Point mutations in a minibinder designed against an RlpA-like barrel domain

The target, an RlpA-like double-psi beta-barrel domain-containing protein from Microthrixaceae, has the sequence MPTRLNLRRLLGGAAALLLAATGCVSAPRSSTTHYQSGAASYYHVGGGTVAFPRVRTSNGCAHRTAAPGTVLQLRRGNRSTTCVVNDRGPFIRGRIVDLQAHQFRQLGPLSAGVLRGVEVRY

The starting design, a 64-residue minibinder, has the sequence MKKEVEKIFKEIFKKYGTDIAYMILPMEDGSILIAYGKDGEDKKEKYSNLTLEEAEKIAKKIFA

Modelled complex:
Amino acid sequence: MPTRLNLRRLLGGAAALLLAATGCVSAPRSSTTHYQSGAASYYHVGGGTVAFPRVRTSNGCAHRTAAPGTVLQLRRGNRSTTCVVNDRGPFIRGRIVDLQAHQFRQLGPLSAGVLRGVEVRY
Amino acid sequence: MKKEVEKIFKEIFKKYGTDIAYMILPMEDGSILIAYGKDGEDKKEKYSNLTLEEAEKIAKKIFA
């Protein structure tokens, strides 16, 4: 079985980093070891504090558990984008990632405030 | 001191049984960042030289 099932709902903290590809040729390396589905919101950091300011990026986002510097793969329907974890949050139930406006707009309209049906892989 | 602050927060969290998600993060300058969601808002509060007594008061304020 591809690793998809193992990653979809468990959030595994297993973090096996690994890649135990079964029968495949090395393709499934570090691929996705975590999968979440939920809501995304957006926020403006401005001159405010992020949890990991040493992660130097203009494409930062907030996530509760991924290591600083992790690239999140974000998808909603046929739209997708990425962000680099430099902050912690959101801490509101149902929200799994907090984005900058330019990232959020790639997944849906800012007027929605909160986008449901967002998938996060990393 | 992060571990001791986390222990206090866990004890107070269990006592009040609230549904508030939070995280306690040590910062490089020695301060502690306490992040949590309350009343529909995400909050981050930074404390220098936090004592255990202050941590207990803060936890009670957040979780009450």

The site considered here lies almost entirely in target loops, which contribute Tyr43, Thr49 to Ala51, Pro53, Arg54, Arg64, Asp87, Arg88, Pro90 to Arg93, and Arg95. Asp98 lies on a strand. All structures are computed, and every effect on binding is a judgment from the modelled interface rather than a measurement.

Each variant is compared with the template, the best design up to that point. Mutations always refer to the binder. The first template is the starting design, which cannot be placed on the target with confidence.

Y22F+L25M is predicted to impair binding. Both mutations lie in the binder's first strand, where one removes a hydroxyl and the other replaces a branched side chain with a flexible one. Neither design docks reliably, so no contact accounts for the difference.

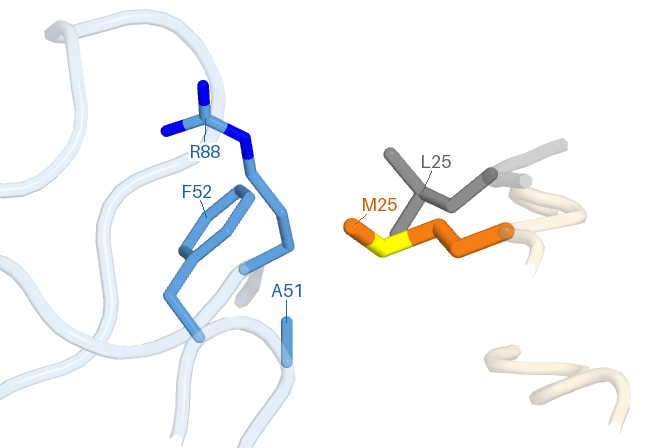
L25M near target Ala51, Phe52 and Arg88, with the old side chain in gray, the new one in orange and target residues in blue. Dashes in these pictures mark polar contacts in a single prediction; the text goes by what most predictions agree on, which may be fewer bonds.

With D19E+K44Y, predicted affinity decreases. An acidic loop residue gains one methylene, and a positive charge on the third strand gives way to an aromatic ring. The binder's position remains uncertain, and the two effects cannot be separated.

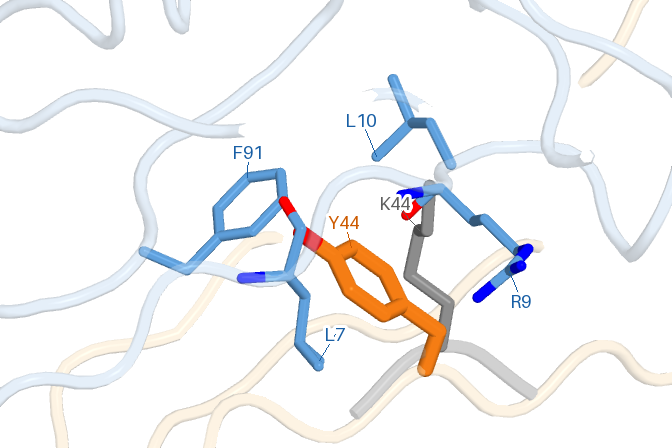
K44Y with target Leu7, Arg9, Leu10 and Phe91, the old binder superposed on the new pose.

E28F is predicted to weaken binding. It exchanges a loop carboxylate for a large hydrophobic ring. Losing an acid could be unfavorable against an arginine-rich site, but neither model is reliable enough to show this.

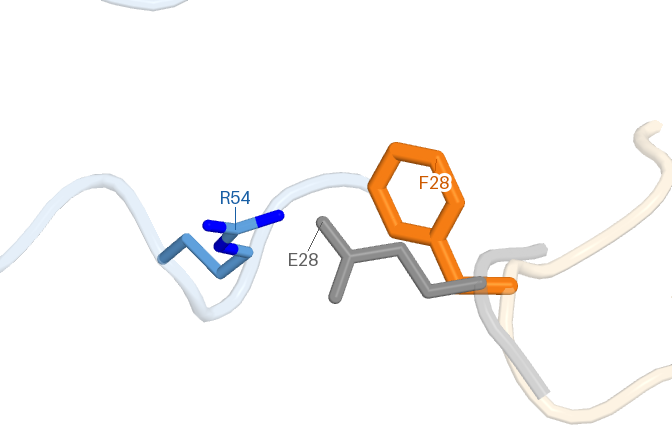
E28F with target Arg54.

Predicted affinity falls with Y36F+G40A. The second strand loses a hydroxyl, and the following loop loses the backbone freedom of a glycine. No dependable interface forms to explain the result.

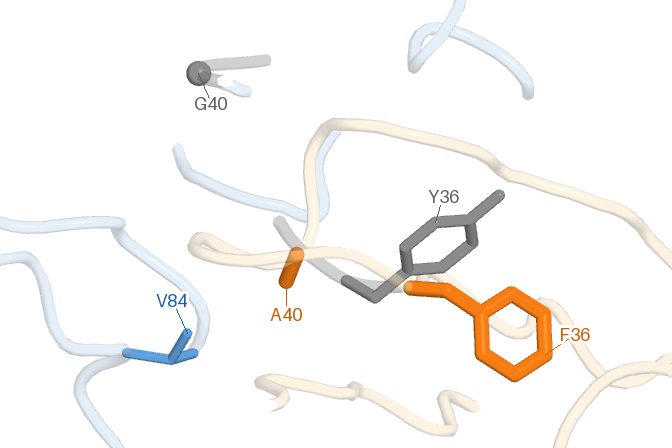
G40A and Y36F with target Val84, the old binder superposed on the new pose.

Y22S is also predicted to impair binding. Serine keeps a hydroxyl on the first strand but gives up the ring, and it is generally less suited to a strand than tyrosine. The docking stays unresolved.

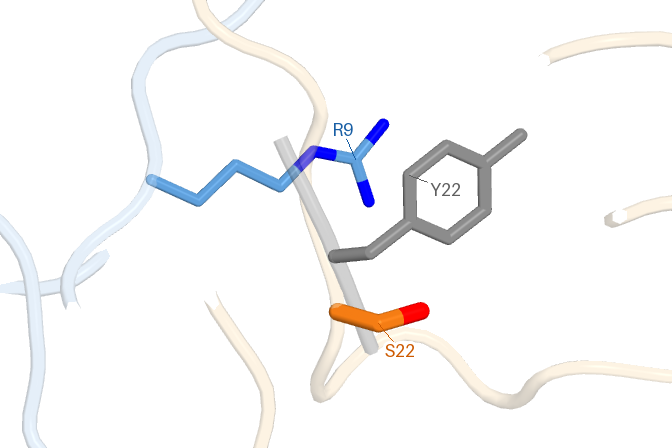
Y22S with target Arg9, the old binder superposed on the new pose.

For D42M, predicted affinity decreases. The mutation replaces a short acid on the third strand with a longer, nonpolar side chain. No contacts can be trusted for either residue.

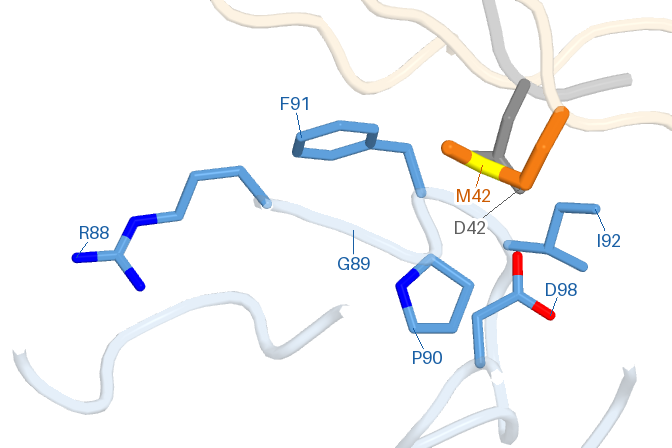
D42M with target Arg88, Gly89, Pro90, Phe91, Ile92 and Asp98.

Y22V+L25Y lowers predicted affinity. In effect, it moves the aromatic ring three positions along the first strand and leaves a small branched residue behind. This rearrangement produces no well-defined complex.

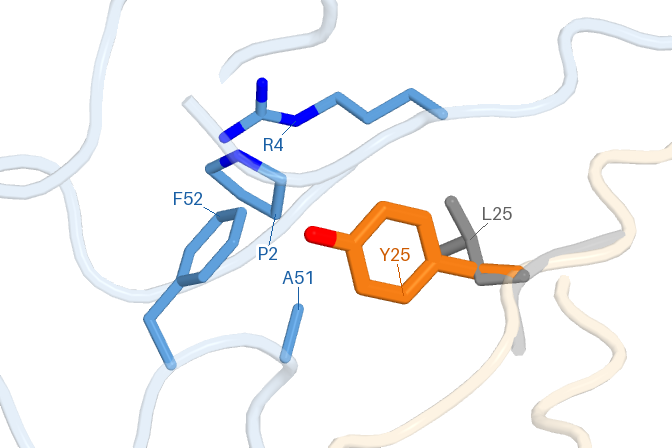
L25Y with target Pro2, Arg4, Ala51 and Phe52, the old binder superposed on the new pose.

Y36I is predicted to impair binding. Isoleucine is usually well suited to a strand, but it lacks the ring and hydroxyl of tyrosine. With the placement still in doubt, the cause is unknown.

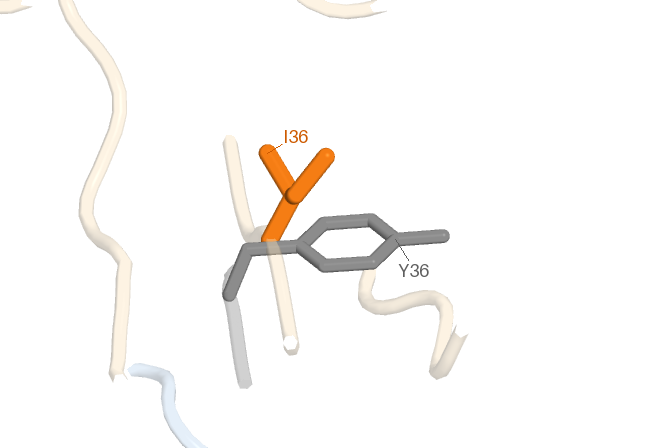
Y36I, the old binder superposed on the new pose, with no target residue close enough to be drawn.

A35M+Y36V brings a decrease in predicted affinity. It enlarges one residue of the second strand and shrinks its neighbor, again without a credible docking. All three variants that replace Tyr36 thus fare worse, although the models do not show why. The starting design remains the template.

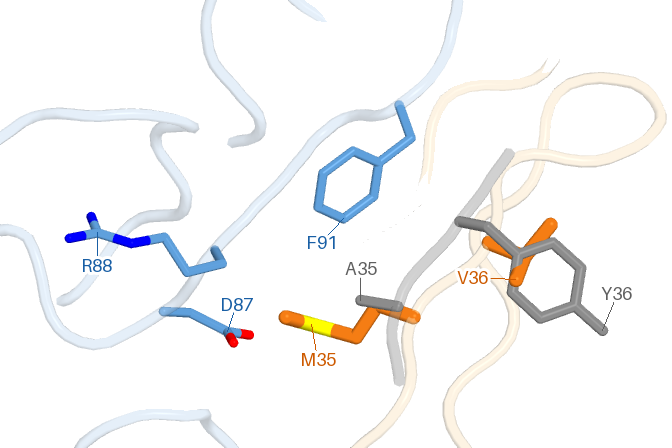
A35M and Y36V with target Asp87, Arg88 and Phe91.

E28D is predicted to improve binding. The binder now takes a defined position, in which its Asp28 rests against target Arg54 and forms a salt bridge with it. Aspartate keeps the charge of glutamate on a side chain that is one methylene shorter. Since phenylalanine here was unfavorable, the loop appears to suit a compact acid, perhaps because the charge is held more firmly beside the arginine. This variant becomes the template.

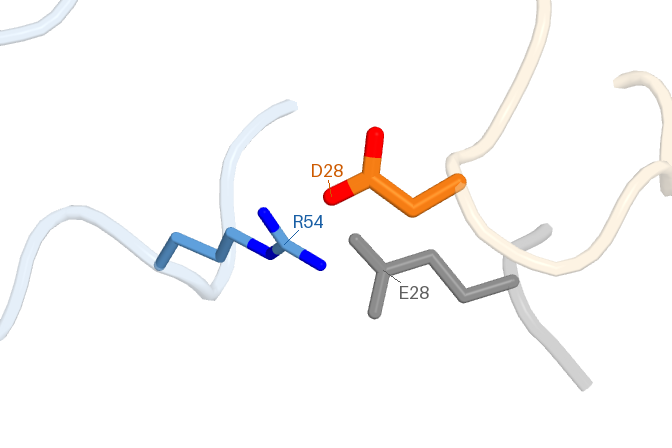
E28D with target Arg54.

Y22R+I24Y is predicted to impair binding severely. In the template, binder Tyr22 only grazes target Phe91 and binder Ile24 makes no persistent contact, yet the variant no longer docks reliably. Such sparse contacts do not explain so large a loss. A new charge and a bulky ring may instead disturb the first strand itself.

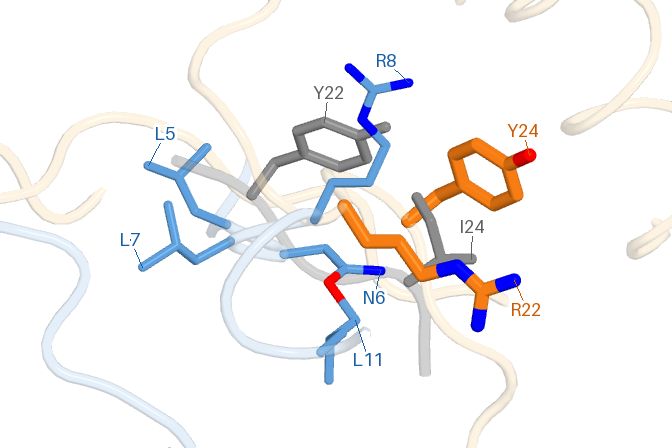
Y22R and I24Y with target Leu5, Asn6, Leu7, Arg8 and Leu11, the variant superposed on the template's pose.

With K44R, predicted affinity decreases. Lys44, on the binder's third strand, donates a hydrogen bond to the backbone of target Thr49 and forms a salt bridge with target Asp87. Arginine preserves the charge, but the variant's placement becomes uncertain. Its larger, planar end group may not fit the way this template sits on the target.

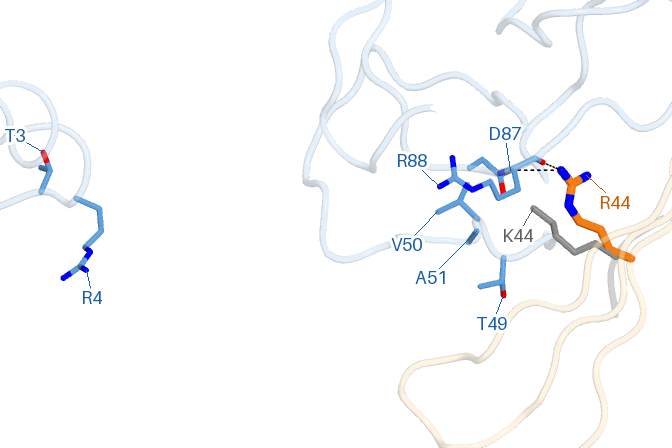
K44R with target Thr3, Arg4, Thr49, Val50, Ala51, Asp87 and Arg88.

K44E+E45D causes a large drop in predicted affinity, and the defined complex is lost. Glutamate at position 44 cannot donate the hydrogen bond to target Thr49, and it would bring a negative charge toward target Asp87. Binder Glu45 has no lasting contact in the template, so the charge reversal is the likelier cause, although this variant does not isolate it.

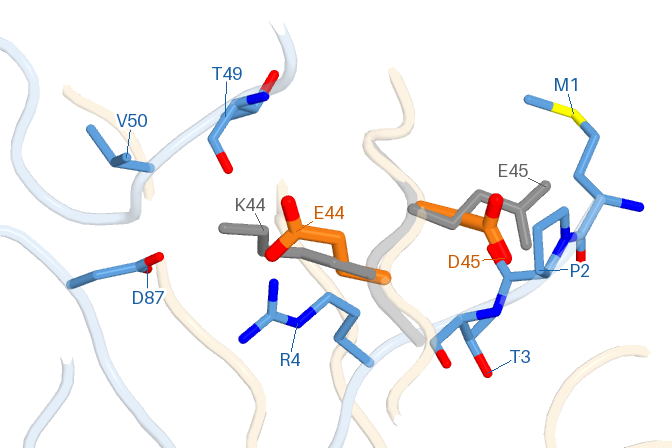
K44E and E45D with target Met1, Pro2, Thr3, Arg4, Thr49, Val50 and Asp87, the variant superposed on the template's pose.

A21L+K44R is predicted to improve binding greatly. The binder shifts on the target. In the loop before its first strand, Ala21 touched only target Phe91, whereas Leu21 reaches Arg64, Phe91 and Arg93. Leucine offers more nonpolar surface to both the aromatic ring and the aliphatic stems of the arginines. Binder Arg44 keeps the hydrogen bond to the target's Thr49 backbone and the salt bridge with Asp87, and adds a hydrogen bond to the Arg88 backbone.

Because K44R alone was unfavorable on the same template, the predicted gain depends on Leu21, which may seat the binder in a way that accommodates arginine. A21L is not tested alone, so it is unknown whether Arg44 contributes or is merely tolerated. Both mutations pass into the template.

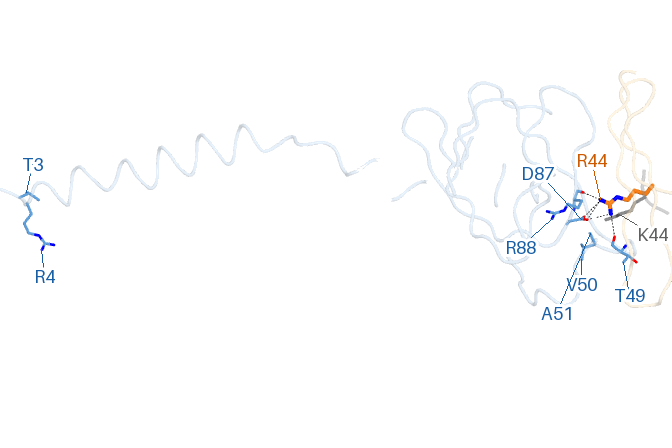
K44R with target Thr3, Arg4, Thr49, Val50, Ala51, Asp87 and Arg88.

Predicted affinity increases with A35L. On the binder's second strand, Ala35 contacts only target Phe91, while Leu35 lies against both Phe91 and Arg88. Binder Asp42 loses its packing against Phe91, but the larger nonpolar side chain seems to compensate by filling space beside the ring. Methionine here was part of an unfavorable variant, though that one also carried Y36V and was built on a template with no settled position. A35L is carried forward.

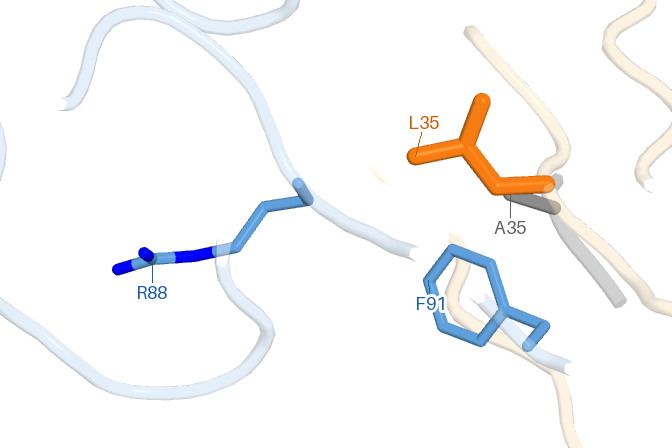
A35L with target Arg88 and Phe91.

D42N+F63L is predicted to improve binding. Binder Asp42 lies against target Pro90 and hydrogen-bonds to the Phe91 backbone, but its charge sits close to that of target Asp98. Asn42 keeps both contacts and removes the like-charge pairing. Binder Lys46 also gains a hydrogen bond to target Thr49. Position 63, in the binder's second helix, makes no sustained contact as either phenylalanine or leucine.

Relief of repulsion is therefore the most plausible explanation, although an indirect effect of F63L cannot be excluded. The earlier D42M also removed the charge, but it gave up the polar side chain and was made on a different template. Both D42N and F63L are retained.

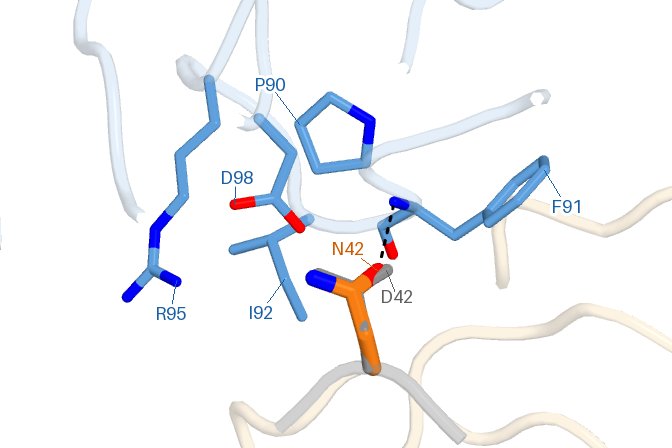
D42N with target Pro90, Phe91, Ile92, Arg95 and Asp98.

This variant, A21L+E28D+A35L+D42N+K44R+F63L relative to the start, is the best design overall. Its predicted binding is far better than that of the starting design, and its interface is modelled with confidence.

Its sequence is MKKEVEKIFKEIFKKYGTDILYMILPMDDGSILILYGKDGENKREKYSNLTLEEAEKIAKKILA

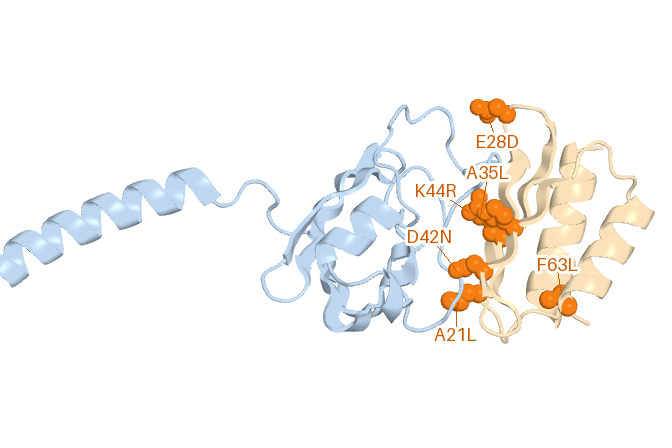
The final complex, with the target in pale blue, the binder in pale orange and side chains that differ from the start as orange spheres.

The predictions favor a binder that presents a nonpolar sheet face and an adjoining loop to the target's loops. Target Phe91 is central, contacted by binder Leu21, Met23 and Leu35, and leucine is favored over alanine at positions 21 and 35. In the final model, Leu21 also reaches target Ile92 and Arg93. A second patch, at target Ala51, is covered by binder Leu25, Met27 and Leu33, while Met23 and Leu25 lie against target Arg88. Positions 23, 27 and 33 were never varied, so their importance is inferred from contacts alone.

Around these patches, the predictions favor matched polar groups. Position 28 suits a short acid facing target Arg54. Position 44 suits a positive hydrogen-bond donor for target Asp87 and the Thr49 backbone, with arginine succeeding only alongside Leu21. Position 42 suits a neutral amide that can bond to the target's Phe91 backbone, and binder Lys46 supplies a further hydrogen bond to Thr49. The models argue against acids facing target Asp87 or Asp98 and against an aromatic ring at position 28. They also give reason to keep binder Tyr22 and Tyr36, since every variant that replaces either is predicted to bind less well, though mostly in comparisons without a reliable interface.